# Nanobody changes against an Aquirufa carrier domain-containing protein

The nanobody covers a mostly helical surface of its target, a carrier domain-containing protein from Aquirufa, where hydrophobic side chains lie among serines and acidic residues.

Target sequence: MNFKHWLITQIASEASIAEEEVDCDMAFEHFNLDSLSIVSISFEMESVFQLENVDPSLFSEFNTINKLCVWMENQQ

Starting nanobody: EVQLVESGGGLVQPGRSLTLSCAASGFTLDDDVFGWYRQAPGKQRELVAAIEDDKTKYADSVKGRFTISRDNAKNSIYLQMNSLRPEDTALYYCAAYSVSSSKLYWGQGTQVTVSS

A model of the two together, with the target as the first chain:
Amino acid sequence: MNFKHWLITQIASEASIAEEEVDCDMAFEHFNLDSLSIVSISFEMESVFQLENVDPSLFSEFNTINKLCVWMENQQ
Amino acid sequence: EVQLVESGGGLVQPGRSLTLSCAASGFTLDDDVFGWYRQAPGKQRELVAAIEDDKTKYADSVKGRFTISRDNAKNSIYLQMNSLRPEDTALYYCAAYSVSSSKLYWGQGTQVTVSS
Repeated sequence: MNFKHWLITQIASEASIAEEEVDCDMAFEHFNLDSLSIVSISFEMESVFQLENVDPSLFSEFNTINKLCVWMENQQ
Repeated sequence: EVQLVESGGGLVQPGRSLTLSCAASGFTLDDDVFGWYRQAPGKQRELVAAIEDDKTKYADSVKGRFTISRDNAKNSIYLQMNSLRPEDTALYYCAAYSVSSSKLYWGQGTQVTVSS
């Protein structure tokens, strides 16, 4: 499953914008996402990609889609 | 110190109801996100329900059957589980994410078994 496309889909859905409007270099806090949305995405990421102990603070540490994708590539 | 203690699990027959409770201590409740997760043997842990203030989210598999709620006076989170099915059998965890400290906390889990 393509991690970047999955993230774009989740962010677009939670922010109520079209996928083509998702700027992969924009910080997550600038999409008008609330904490519930971030927590929900982080836990779904754990399930969908078979990860362990995904912490919502990851979205603050790697605060754009592109940064988080680099993090994900390094988990292999 | 931060503690989450689940209770209310048990063995129930299909179609029956069960209420899980999660007592939280050491938390500032204002901006926290609370959730219920479950893990069946040999399966990945999955989100069941989450709540922040009055906003809720549910897994599709439990929508219309489960309700998450919050009682700030008792510093507690509840999961009302109705119309239970064998596939709801799992270890259920309460989780809290502290927005102010950026920390995630887990309870120890309470077992729910739905069987004849």

Numbering runs sequentially along each chain, without an antibody scheme, and CDR1 to CDR3 are the binder's variable loops. All structures and outcomes here are computed, not measured. Each step changes the incumbent, the best binder so far, and is compared with it.

## Step 1

Q: What do E52Q in CDR2 and A95L in CDR3 do?

A: They are predicted to strengthen binding greatly, and both are kept. Gln52 retains a hydrogen bond to the target's Leu36 backbone while removing a negative charge beside target Asp34. Leu95 reaches target Phe43, where alanine makes no steady contact. Binder Arg45 and Leu47 also settle against that ring as Trp106 leaves it. Charge relief and hydrophobic packing may both contribute.

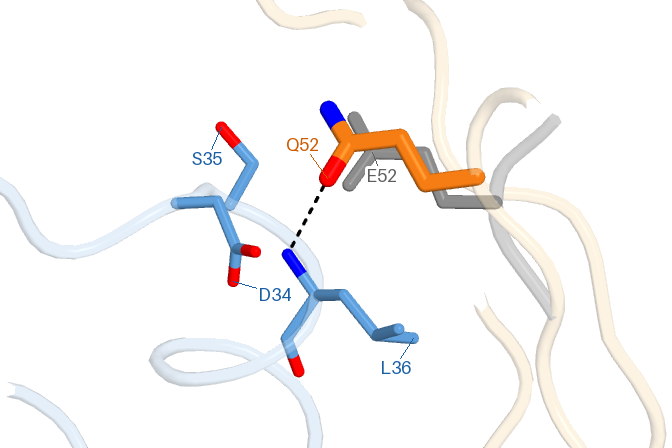
E52Q beside target Asp34, Ser35 and Leu36, with the old side chain gray, the new orange and the target blue. Each close-up shows one of several predicted models, with close polar atoms joined by dashes; only those that persist from model to model count as bonds in the text.

## Step 2

Q: What follows from K57R in CDR2 with L95A?

A: The pair is expected to hurt badly and is dropped. The binder sits differently: Arg57 trades lysine's salt bridge with target Glu14 for one with Glu46, and Ala95 loses target Phe43. Shortening the leucine plausibly removes an anchor.

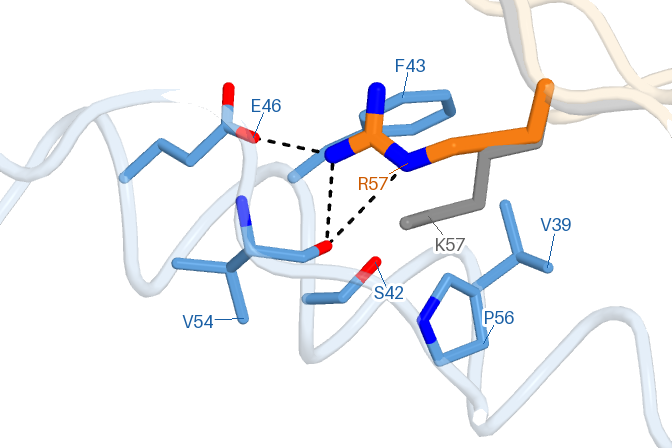
K57R near target Phe43, Glu46, Val54 and Pro56, with the old binder laid onto the new pose.

## Step 3

Q: How do T56N in CDR2 and V99A in CDR3 fare?

A: Predicted binding is essentially unchanged, so the incumbent stays. Before and after, position 56 only grazes target Leu36 and position 99 target Ser35, suggesting that neither carries much of the interface.

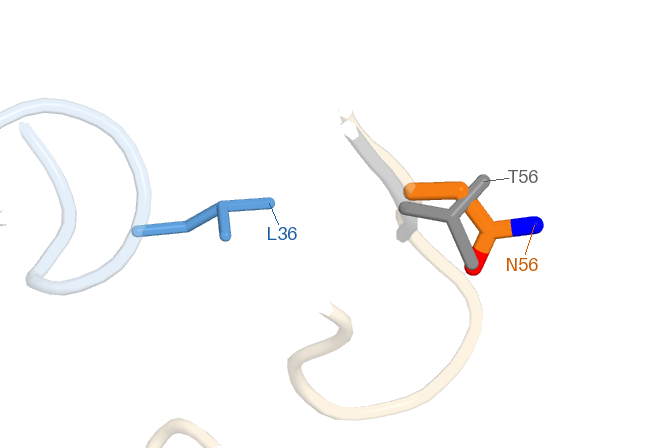
T56N beside target Leu36.

## Step 4

Q: What if K57R comes with S101E in CDR3?

A: This is predicted to weaken binding, and neither change is kept. Arg57 preserves the salt bridge to target Glu14 and adds a hydrogen bond to Ser37, while binder position 101 has no lasting contact either way. These contacts do not explain the loss.

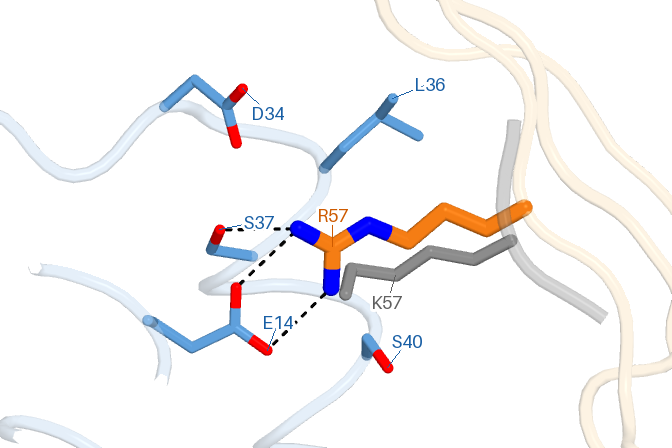
K57R among target Glu14, Leu36, Ser37 and Ser40.

## Step 5

Q: What do T56I and K57Y do together?

A: They are expected to make little difference, and the incumbent remains. Ile56 still just brushes target Leu36. Tyr57 gives up the salt bridge to target Glu14 but rests on Leu36 and Ser40, so packing may matter more here than charge.

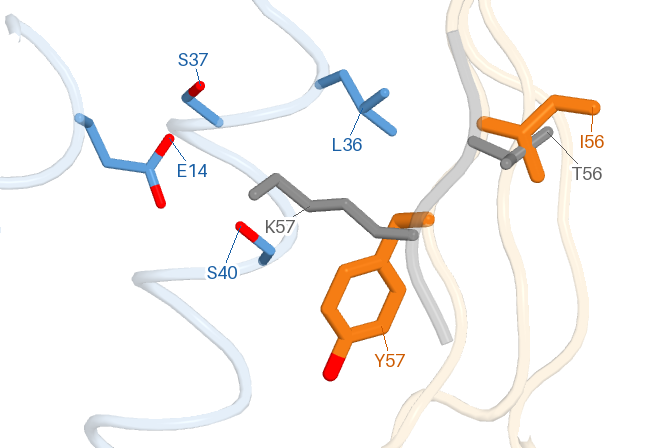
K57Y and T56I near target Glu14, Leu36 and Ser40.

## Step 6

Q: How does the complex respond to Y97F and S102D, both in CDR3?

A: The changes are predicted to stabilize it, and both join the incumbent. Phe97 keeps tyrosine's contacts with target Ser35, Val39 and Pro56, a largely nonpolar patch that seems not to need the hydroxyl. Where serine only skims the surface, Asp102 meets target Ser57 and hydrogen-bonds to Ser60. Carboxylates pair well with hydroxyls, but either change could supply the gain.

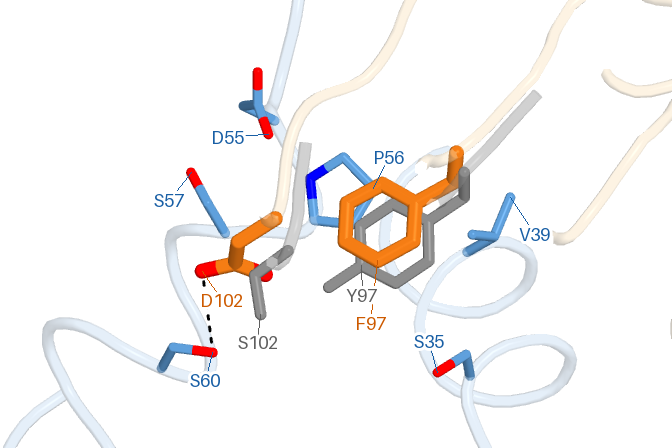
Y97F and S102D with target Ser35, Val39, Pro56, Ser57 and Ser60.

## Step 7

Q: What about F97Y with L104D, also in CDR3?

A: Binding is predicted to weaken sharply, and both are discarded. Leu104 covers target Phe43 and Pro56, whereas Asp104, in a rearranged complex, lies near the like-charged target Asp34. Tyr97 moves to hydrogen-bond with target Glu14. Since earlier incumbents accommodate tyrosine, placing charge on a hydrophobic patch is the likelier cause.

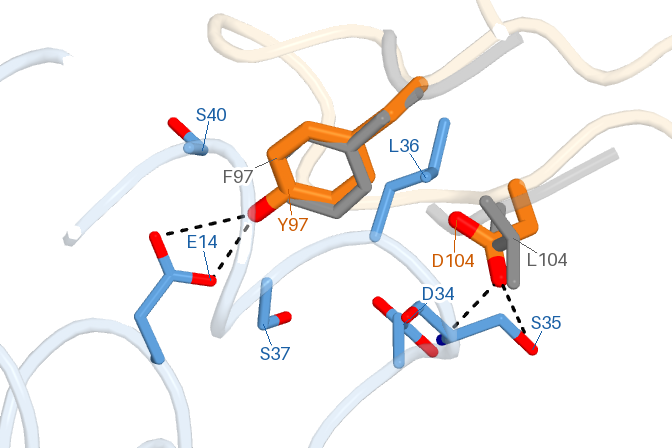
F97Y and L104D near target Glu14, Asp34 and Ser35, with the old binder laid onto the new pose.

## Step 8

Q: Where do T56V and F97W lead?

A: They are expected to hurt, so the incumbent holds. Position 56 remains marginal. Trp97 keeps target Val39 and Pro56 but exchanges Ser35 for Ser57, hinting that the larger ring fits less well.

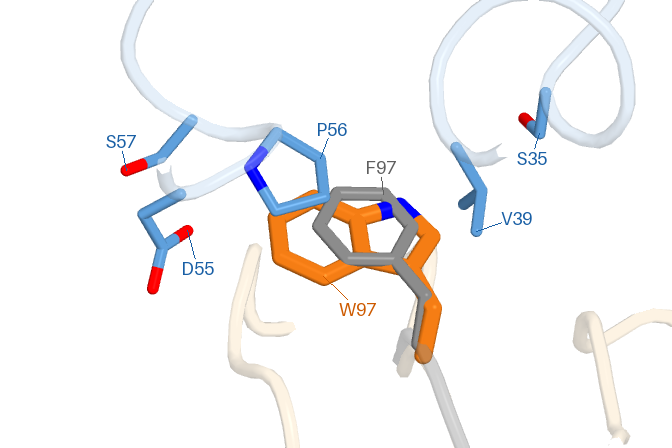
F97W against target Ser35, Val39, Pro56 and Ser57.

## Step 9

Q: What happens with V33Y in CDR1 and K55G in CDR2?

A: They are predicted to destabilize the complex severely and are rejected. In the incumbent, Val33 nestles against target Ser35, Leu36 and Val39, and Lys55 forms a salt bridge with target Asp34. The variant cannot be placed reliably, so crowding by tyrosine and loss of the charge pair are only possible explanations.

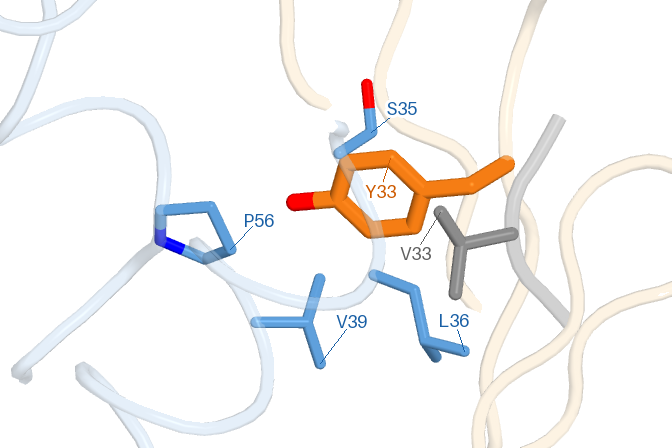
V33Y with target Ser35, Leu36 and Val39.

## Step 10

Q: How does L95A fare alongside D54T in CDR2?

A: A large loss in binding is predicted, and neither is retained. Position 54 has no stable contact in either form. Ala95 again loses target Phe43 and the binder shifts, echoing step 2 and supporting leucine's role as an anchor.

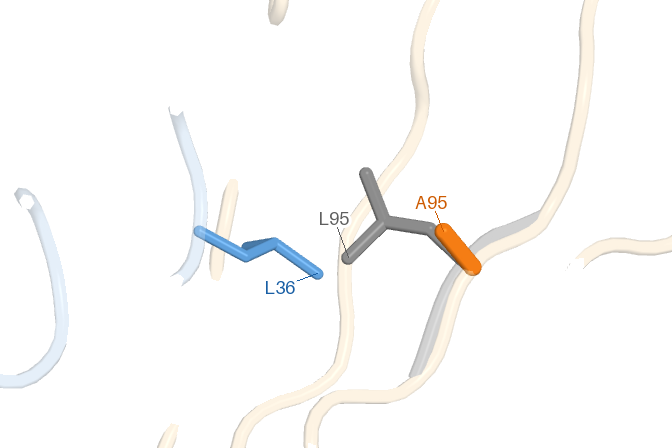
L95A near target Leu36, with the old binder laid onto the new pose.

## Step 11

Q: What comes of I51L in CDR2 plus L104N?

A: The pair is expected to hurt greatly and is set aside. No dependable binding arrangement emerges. Ile51 hardly reaches target Leu36, whereas Leu104 lies on target Phe43 and Pro56, so the polar asparagine is the stronger suspect.

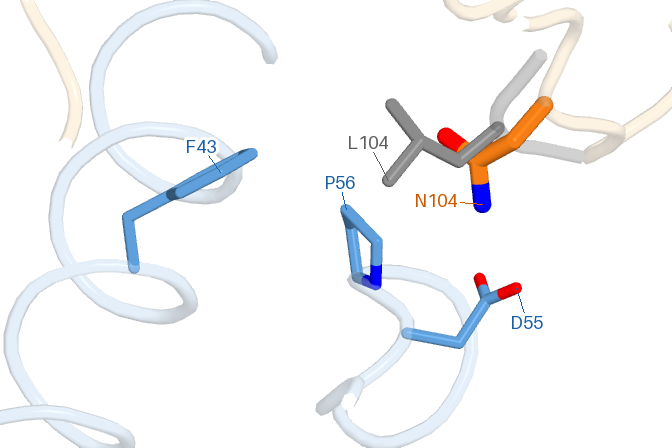
L104N by target Phe43 and Pro56, with the variant laid onto the earlier design's pose.

## Step 12

Q: And V99L with L104F?

A: These are predicted to weaken binding, leaving the incumbent in place. Leu99 still only grazes target Ser35, Phe104 retains target Phe43 and Pro56, and binder Arg45 gains a hydrogen bond to the target's Val54 backbone. The contacts offer no clear cause, though a rigid ring may fit less comfortably than leucine.

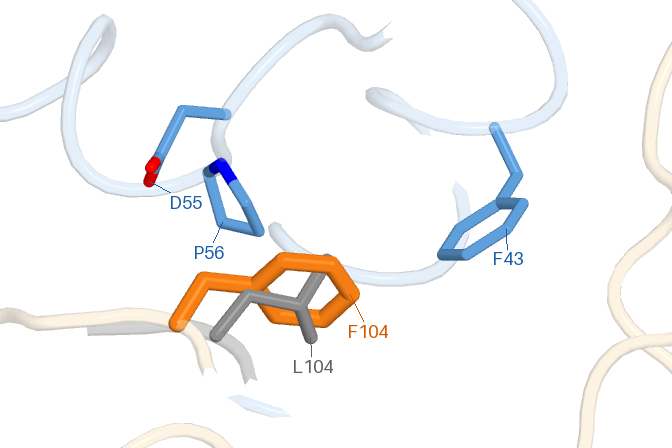
L104F against target Phe43 and Pro56.

## Step 13

Q: What is the effect of Q52S and F97Q?

A: They are predicted to destabilize the complex strongly, and both are dropped. The shorter Ser52 loses the hydrogen bond to the target's Leu36 backbone. Gln97 loses target Ser35 and sets a polar amide against nonpolar Val39 and Pro56. Either could be costly.

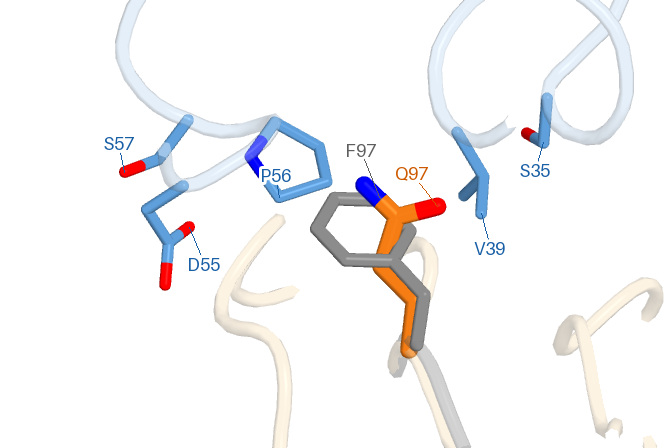
F97Q near target Ser35, Val39 and Pro56.

## Step 14

Q: What do K55A and K57S bring?

A: They are expected to hurt and are not adopted. The salt bridges to target Asp34 and Glu14 both vanish, position 57 loses target Ser40, and binder Phe97 slips off target Ser35. Because step 5 tolerates losing the Glu14 bridge, the Asp34 bridge or the packing may matter more.

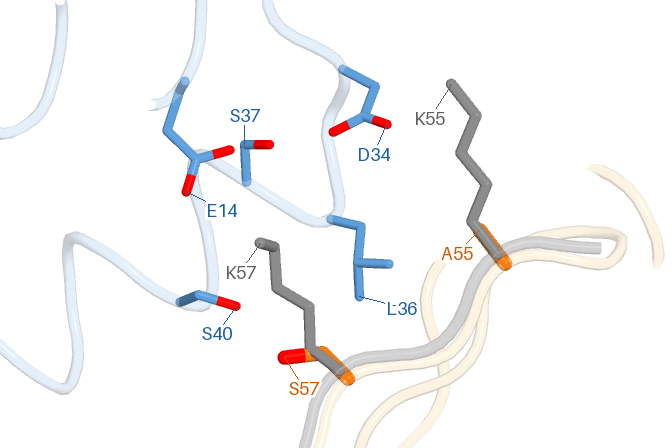
K57S and K55A with target Glu14, Asp34, Leu36 and Ser40.

## Step 15

Q: How do V33W and T56V turn out?

A: Binding is predicted to weaken drastically, so the incumbent stands. The modelled variant has no trustworthy placement. Position 56 tolerates other changes, so, as in step 9, a bulky ring probably overfills valine's space against target Ser35, Leu36 and Val39.

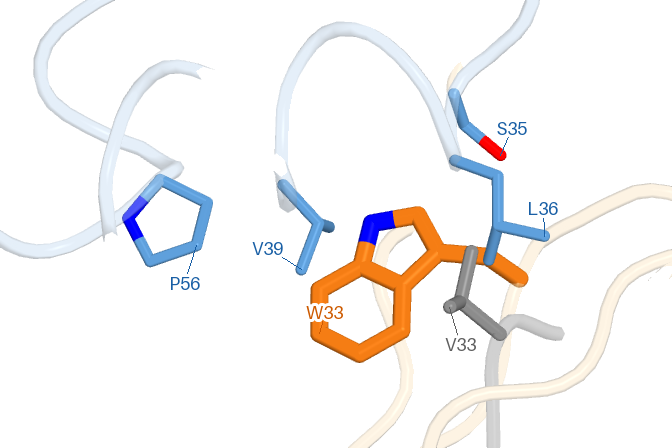
V33W with target Ser35, Leu36 and Val39.

## Step 16

Q: What results from Q52L with F97W?

A: The pair is predicted to destabilize the complex and is not kept. Leu52 touches target Asp34 and Leu36, but its side chain cannot hydrogen-bond as glutamine's can. Trp97 again swaps target Ser35 for Ser57. Tryptophan also accompanies the loss in step 8, so leucine's share is uncertain.

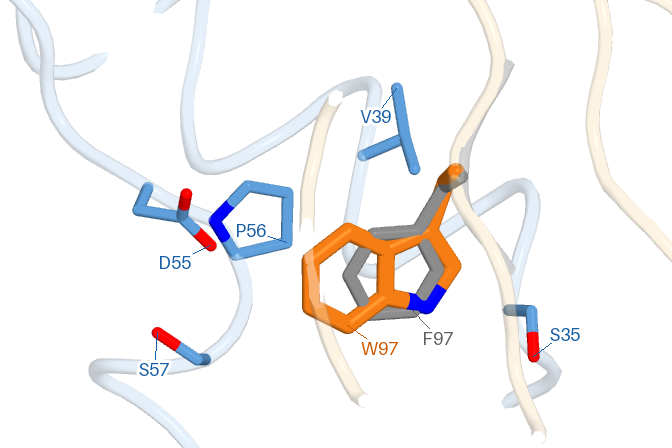
F97W beside target Ser35, Val39, Pro56 and Ser57.

## The best design

The incumbent from step 6 is best overall. It carries E52Q, A95L, Y97F and S102D and is predicted to bind far more strongly than the starting nanobody, with a confidently modelled interface.

Final sequence: EVQLVESGGGLVQPGRSLTLSCAASGFTLDDDVFGWYRQAPGKQRELVAAIQDDKTKYADSVKGRFTISRDNAKNSIYLQMNSLRPEDTALYYCLAFSVSSDKLYWGQGTQVTVSS

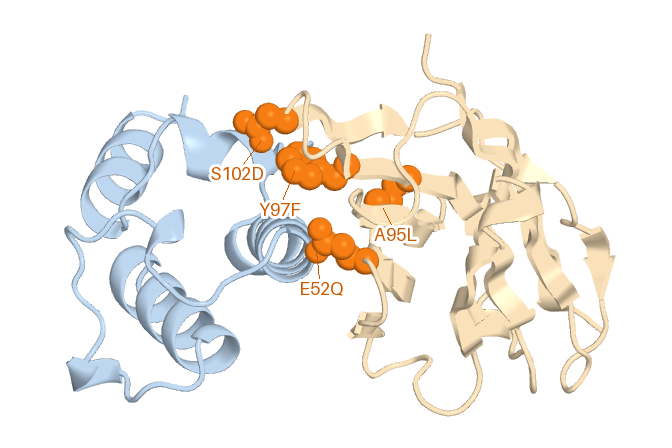
The final complex, target pale blue and binder pale orange, with side chains that differ from the start as orange spheres.

## What this target wants

The predictions favor a closely fitted hydrophobic center, although paired changes leave each residue's role an inference. Binder Leu95 and Leu104 meet target Phe43, supported by framework Tyr37, Arg45 and Leu47. Compact Val33 and aromatic Phe97 together cover target Ser35, Leu36, Val39 and Pro56.

Around that center they favor matched polar partners: neutral Gln52 for the target's Leu36 backbone, Lys55 for target Asp34, and Asp102 for target Ser60. Position 57 appears to accept lysine or tyrosine against target Leu36 and Ser40. Framework Gln44 and Arg45 also engage target Glu46, but are never varied.

The predictions argue against large rings at binder position 33, alanine at 95, tryptophan or glutamine at 97, and shortening both CDR2 lysines at 55 and 57. At 52 they lean away from acidic or short side chains, and at 104 they disfavor phenylalanine and, far more strongly, polar or charged replacements.